# Changing a nanobody against the toxin RelE

The starting design is a nanobody modelled against a largely helical surface of RelE, a bacterial addiction module toxin.

Starting binder: EVQLVESGGGLVQPGGSLRLSCAASGVSLRTALVGWFRQAPGKGREFVATHQRIATGIRTNYADSVKGRFTISRDNAGNSVYLQMNSLRAEDTAVYYCLFQKFYSPDDDYPYEYWGQGTQVTVSS

Target: MSRIVTFYKTIDGRCPIQYFLDSLPSKVTQKVTWILSLLEDLDVVPSSYFKKLVGTEEIWECRIQFGSNAYRIFCFFVDNSVIVLTHGFIKKSQKIPKYEIEKAEAYRRDFLERRKRHE

Backbone model:
Amino acid sequence: MSRIVTFYKTIDGRCPIQYFLDSLPSKVTQKVTWILSLLEDLDVVPSSYFKKLVGTEEIWECRIQFGSNAYRIFCFFVDNSVIVLTHGFIKKSQKIPKYEIEKAEAYRRDFLERRKRHE
Amino acid sequence: EVQLVESGGGLVQPGGSLRLSCAASGVSLRTALVGWFRQAPGKGREFVATHQRIATGIRTNYADSVKGRFTISRDNAGNSVYLQMNSLRAEDTAVYYCLFQKFYSPDDDYPYEYWGQGTQVTVSS
């Protein structure tokens, strides 16, 4: 089963994940792009780089390691065939900050709310 | 086996144009960073252009010396990379090498690099 990866945009047209990707060195962006292509192509994506966050409002994380840096991209599913990327960050400790999760959850609610208005 | 084969080089007058091609076999270009480097006699390899698919878009980069004159493109269906070189100058004379970088494991920090054998471009009146 193939999927489509797309970017969340705020109502005023800003794209948090694009800002994040634009901030990355070219080699990191290469790896991120490759990882995202696996989300589109693989029926089952290994949990080592793509897993659901327990205790959240349906947020998933895409995990990218490059050198000493651990990168995270949060996302969610729509209709099991569309993956919407909310934003990314560099993980600086063993725990993911709660505000990053809350941000992804807010973006998801905003996306789903606006999608309903167009259905 | 991964192989990259360049073609399209040759002798051209200043102001002329050439289109370089790089055909890849043994690997798909779809998710790869692809690019061109060149090496003039007695100098190191210098960056010319790169092309990378990013999620829903494309990122291209060019050396300042070729910006506006050269265009990199790719044909994923034909598994090929191109360099359209316009308004050629004597200083563009070099061996041009195509580059392909691709990851195979999320545990790798660096992509695997593949280079072609090179194609000579000579700009002379």

Numbering runs sequentially along each chain, without an antibody scheme. The binder's Arg30 (CDR1) and Arg53 (CDR2) form salt bridges with target Asp41 and Glu40, respectively. In CDR3, Phe103 rests against target Gln30, Lys31 and Trp34, while Pro106 meets target Trp34 and Tyr49. All structures and binding outcomes here are computed predictions, not measurements.

1. What effect does Y104T have on affinity for the target? None is discernible in the prediction. Tyrosine and threonine at this CDR3 position both only graze target Trp34, suggesting that the ring contributes little. Binder Tyr110 loses contact with target Phe66 at no evident cost. The starting design remains the running best.

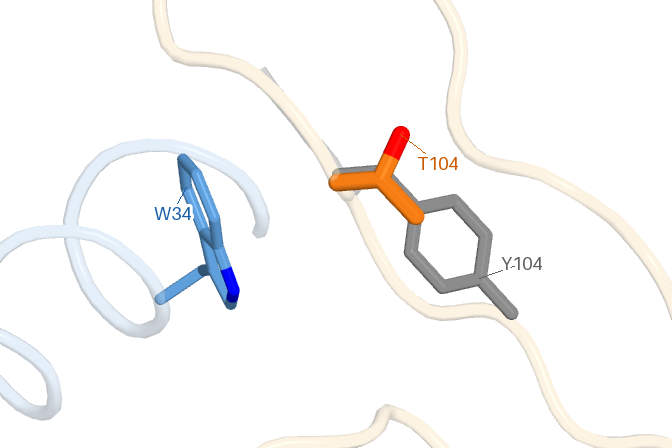
Y104T beside target Trp34, with the old side chain gray, the new one orange and the target blue. Here and below, any dashes link polar atoms that lie close in one sampled model; the discussion ignores those that don't recur across predictions.

2. Is the variant with I54F and D109F a better binder than the running best? No, it is predicted to be poorer, and is dropped. Ile54 in CDR2 brushes target Thr33, and Asp109 in CDR3 hydrogen-bonds to the backbone of target Gly67. A phenylalanine side chain cannot make that bond, which may matter, but the variant cannot be placed reliably and neither change is isolated.

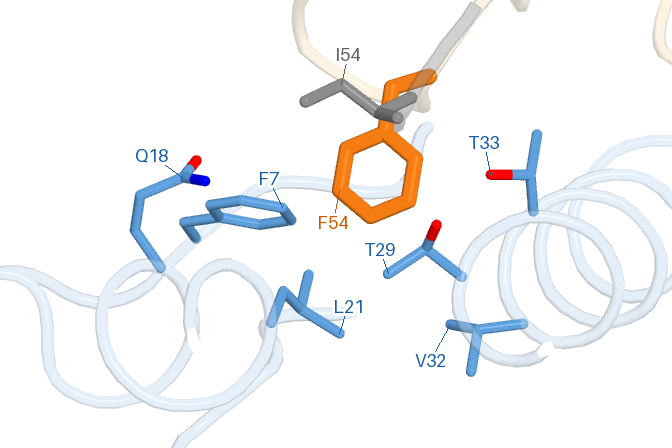
I54F with target Phe7, Leu21, Thr29 and Thr33.

3. Is binding lost, kept or gained with Y104F? Predicted binding is about the same, so the running best stands. Phenylalanine skims target Trp34 as tyrosine does, and binder Tyr110 again leaves target Phe66. The hydroxyl at this CDR3 position appears dispensable.

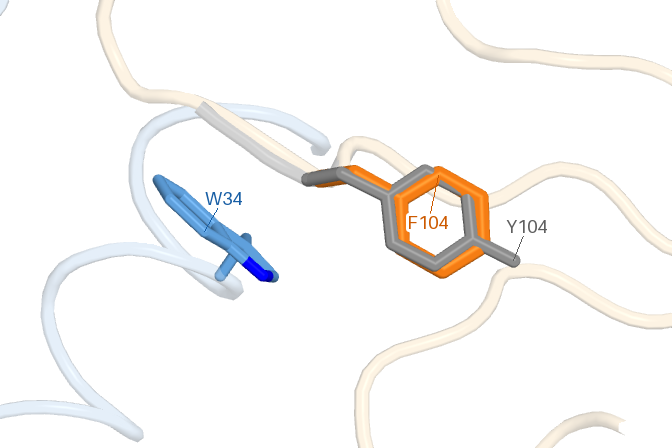
Y104F beside target Trp34.

4. How is binding affected by Q52R with F103A? Negatively, in the prediction, and neither is kept. Gln52 in CDR2 lightly contacts target Ser26, Thr29 and Gln30, whereas Phe103 in CDR3 covers target Gln30, Lys31 and Trp34. Alanine removes that broad ring, and arginine adds length and charge. Either could be responsible, and the variant's placement is uncertain.

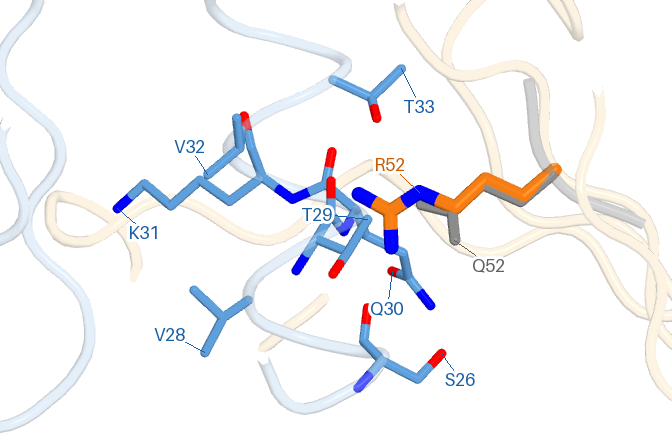
Q52R, laid onto the earlier design's pose, with target Ser26, Thr29, Gln30 and Thr33.

5. Is this binder improved by I54F with P106I? It appears so: predicted binding strengthens, and this becomes the running best. In CDR2, Phe54 settles against target Thr33, which isoleucine only brushes, and Ala55 gains contact with target Val5. In CDR3, Ile106 retains proline's backbone hydrogen bond to target Lys31 and its contacts with target Trp34 and Tyr49, while also reaching Ile35. Fuller hydrophobic packing plausibly helps, though the credit cannot be divided.

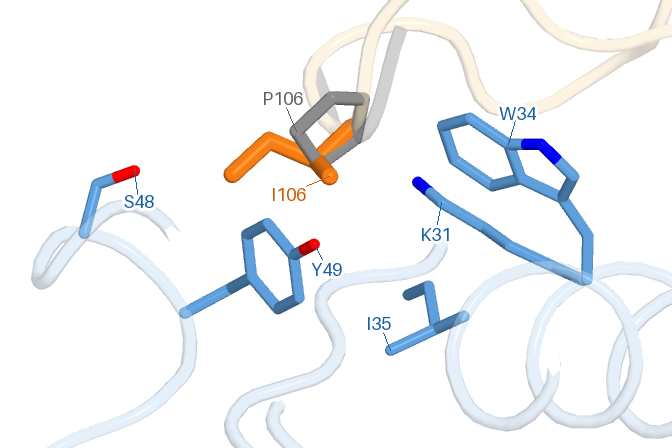
P106I with target Lys31, Trp34, Ile35 and Tyr49.

6. What does I106E do to affinity? Computed affinity decreases, so Ile106 stays. Glutamate makes backbone hydrogen bonds to target Lys31 and Tyr49 and still leans on Tyr49, but gives up target Trp34 and Ile35. A carboxylate probably suits this nonpolar patch poorly, since it needs water or polar partners.

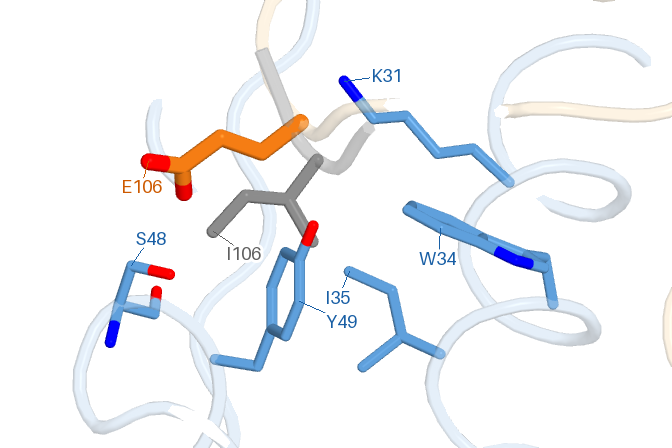
I106E with target Lys31, Trp34, Ile35 and Tyr49.

7. Does the variant with T31I and Y110F bind better than the running best? No, it is predicted to bind far more poorly, and is discarded. Thr31 in CDR1 lies against target Trp34, and Tyr110 in CDR3 against target Lys27 and Phe66. Both changes remove a hydroxyl, but with no dependable structure for the variant, the contacts do not explain so large a drop.

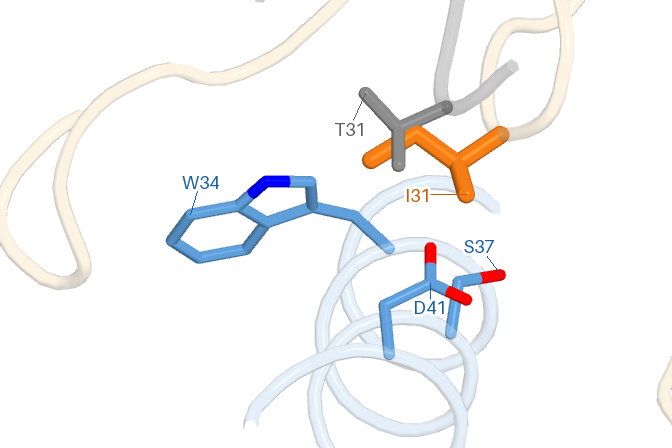
T31I with target Trp34, Ser37 and Asp41.

8. Is binding lost, kept or gained with F103A alone? Predicted binding declines sharply, so Phe103 stays. Its ring spans target Gln30, Lys31 and Trp34, a surface that a methyl group cannot cover, and no convincing bound arrangement emerges without it. This single change points to the CDR3 ring as an anchor.

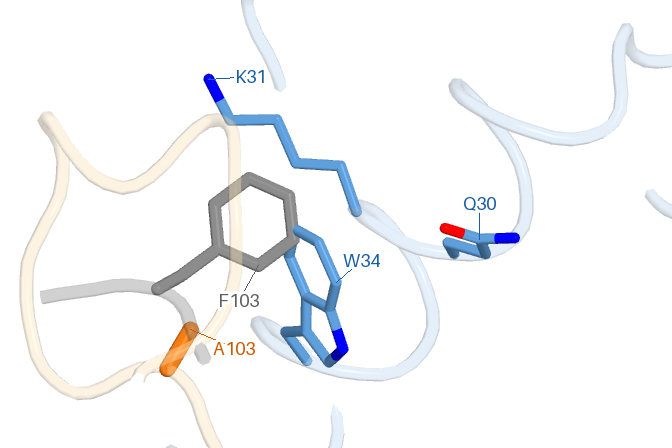
F103A with target Gln30, Lys31 and Trp34.

9. How is binding affected by Q52R with F54I? Very negatively, as modelled, and the running best stands. Both CDR2 residues, Gln52 and Phe54, sit against target Thr33; where their replacements sit is unclear. Q52R has now appeared in two poorer variants, which casts suspicion on it, but each also removes an aromatic ring.

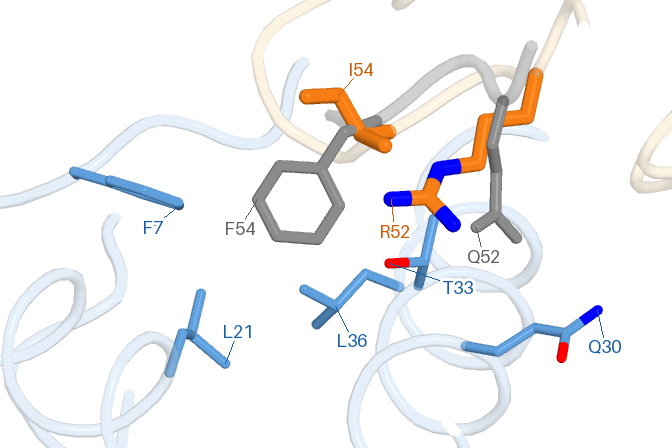
F54I and Q52R with target Phe7, Leu21, Gln30, Thr33 and Leu36.

10. Is this binder improved by D108Q with Y110R, both in CDR3? It appears not; predicted binding worsens, and neither is kept. Gln108 preserves the backbone hydrogen bond to target Lys31, and binder Gln101 gains one to target Gln30. However, tyrosine's packing with target Lys27 and Phe66 gives way to a positive Arg110 near the positive Lys27. Repulsion is a plausible cause, though it is not isolated.

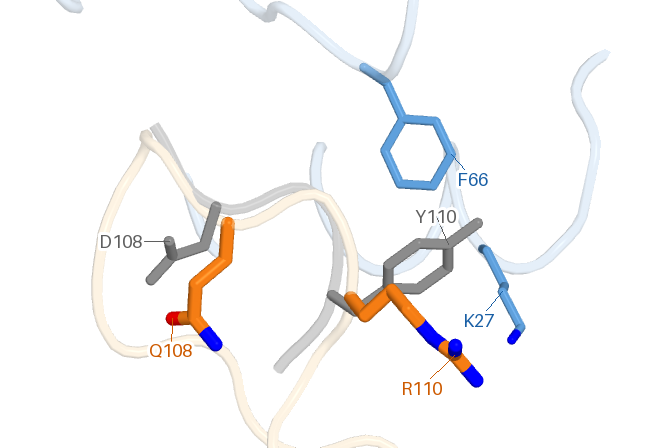
Y110R and D108Q with target Lys27 and Phe66.

11. What effect do A55G and F103Y have on affinity? Predicted affinity increases, and both carry forward. In CDR2, alanine's packing against target Val5 becomes glycine's light contact with target Val5, Leu36 and Glu40. In CDR3, Tyr103 keeps a ring on target Gln30 and Lys31, trading Trp34 for Lys27. Binder Gln52 gains hydrogen bonds and packing with target Thr29, while binder Thr31, Phe54 and Thr56 ease off target Trp34, Thr33 and Phe7, respectively. The new polar contacts may outweigh these losses, with either change responsible.

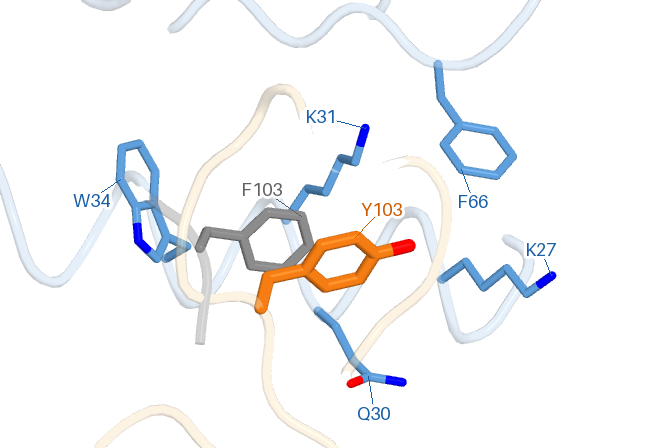
F103Y with target Lys27, Gln30, Lys31 and Trp34.

12. Is the L33T variant a better binder than the running best? No, they are predicted to be on par, so Leu33 stays in CDR1. Either side chain rests on target Gln30. Binder Thr31, Phe54 and Asp109 gain contact with target Ser37, Thr33 and Phe66, respectively. Meanwhile, binder Gln52 loses its bond to the backbone of target Thr29, and binder Pro111 leaves target Lys27 and Gln30. These shifts may cancel.

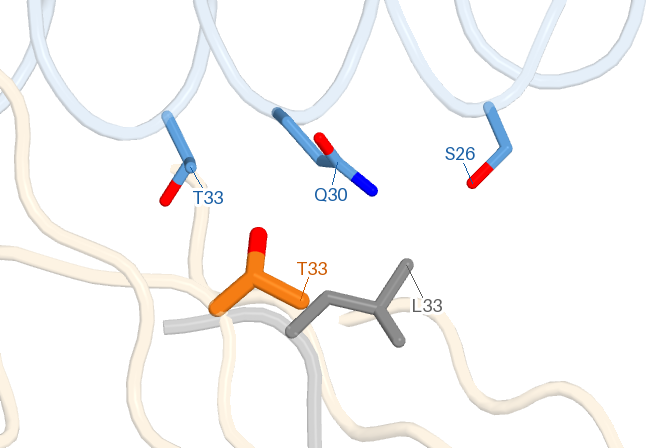
L33T with target Ser26, Gln30 and Thr33.

13. Is binding lost, kept or gained with R59I and Y103N? Modelled binding falls steeply, and the variant is dropped. Arg59 in CDR2 forms a salt bridge with target Asp22 and hydrogen-bonds to target Thr29 and the Leu21 backbone. The variant sits differently, with Ile59 against target Phe7 and Leu21. Its Asn103 bonds to target Ser37, leaving the ring's site on target Lys27, Gln30 and Lys31. Losing both charge and ring probably undermines the earlier arrangement.

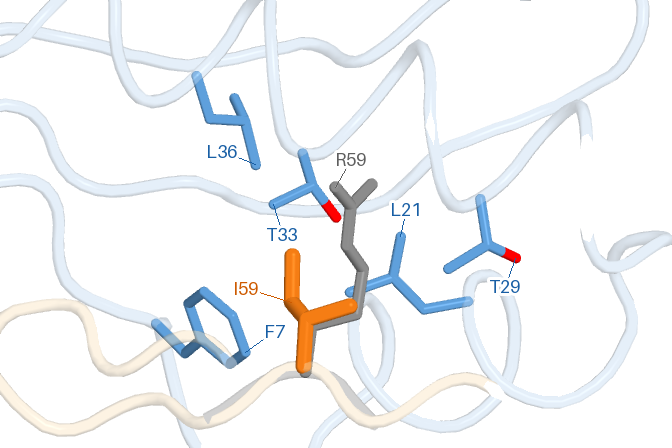
R59I, with the old binder laid onto the new pose, near target Phe7, Leu21 and Thr29.

14. How is binding affected by R30Y with D108P? It is expected to weaken greatly, so neither is kept. Tyrosine cannot reproduce the salt bridges from Arg30 in CDR1 to target Glu40 and Asp41. Proline, rigid and lacking an amide hydrogen, could disrupt the backbone bond from Asp108 in CDR3 to target Lys31. Both explanations are tentative, since the variant has no trustworthy placement.

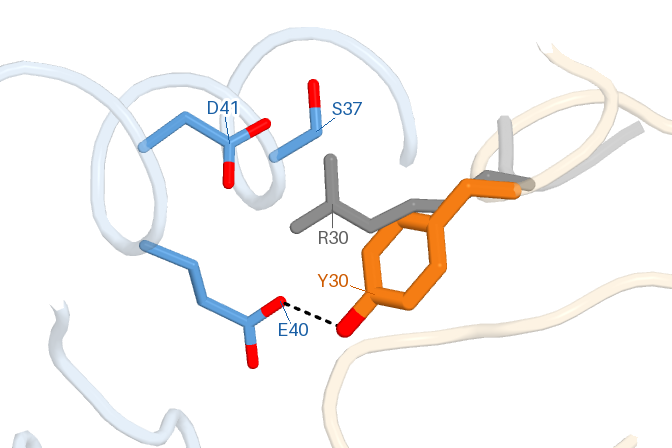
R30Y with target Ser37, Glu40 and Asp41.

15. Is this binder improved by T31G with Y104G? It appears so: computed binding strengthens, giving a new running best. In CDR1, Thr31 presses on target Thr33, whereas Gly31 merely skims that helix. Position 104 in CDR3 still grazes target Trp34. Binder Phe54 and Lys102 gain packing with target Thr33 and Trp34, respectively, and binder Asp109 bonds to the backbone of target Gly67. Binder Gln52, Ile106 and Pro111 lose packing with target Thr29, Trp34 and Lys27, respectively. Small, flexible glycines may let neighbouring residues settle better, though neither change is tested alone.

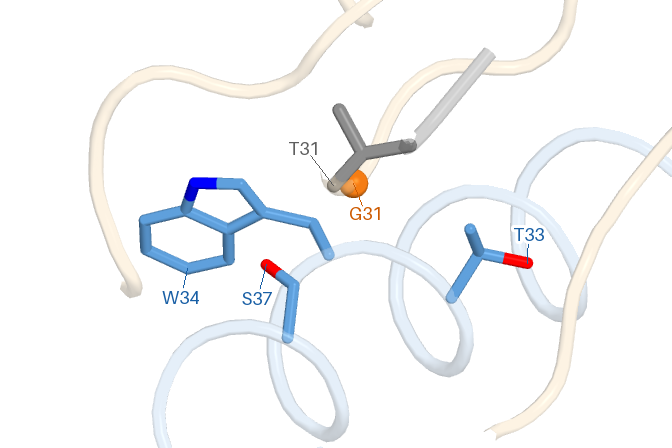
T31G with target Thr33, Trp34 and Ser37.

16. What does G57N do to affinity? Predicted affinity increases, and the change is kept. Gly57 in CDR2 hardly reaches target Phe7, but asparagine lies against it. Binder Gln52 also gains packing with target Thr33, while binder Thr56 loses packing with target Thr6. The added side chain likely helps by covering aromatic surface on the target's strand.

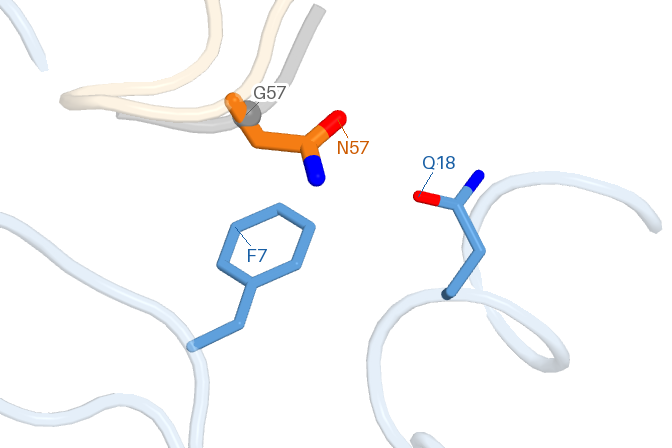
G57N with target Phe7 and Gln18.

The best design overall carries T31G, I54F, A55G, G57N, F103Y, Y104G and P106I. It is predicted to bind far better than the start, with a confidently modelled interface.

Final binder: EVQLVESGGGLVQPGGSLRLSCAASGVSLRGALVGWFRQAPGKGREFVATHQRFGTNIRTNYADSVKGRFTISRDNAGNSVYLQMNSLRAEDTAVYYCLFQKYGSIDDDYPYEYWGQGTQVTVSS

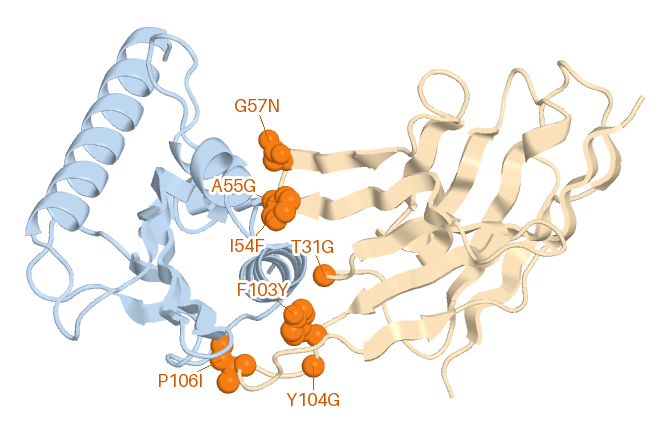
The final complex, with the target pale blue, the binder pale orange and the side chains that differ from the start as orange spheres.

In the binder's CDR3, the predictions favor an aromatic ring at 103 over target Gln30, Lys31 and Trp34, and a hydrophobic residue at 106 beside target Tyr49. In CDR2, they favor asparagine over glycine at 57, against target Phe7. Single changes support all three preferences.

Less directly, they favor binder Arg30 and Arg53 facing the target's acidic Glu40 and Asp41 patch, and binder Arg59 facing target Asp22. Binder Gln52 supplies hydrogen bonds to target Thr29 and Thr33, while binder Phe54 fills a mostly nonpolar site including target Phe7, Leu21, Val32 and Leu36. Binder positions 31, 55 and 104 can be as small as glycine.

The predictions argue against removing the binder's ring at 103 or placing an acid at 106. Paired changes also suggest avoiding arginine at 52, proline at 108, positive charge at 110, and the loss of Arg30 or Arg59.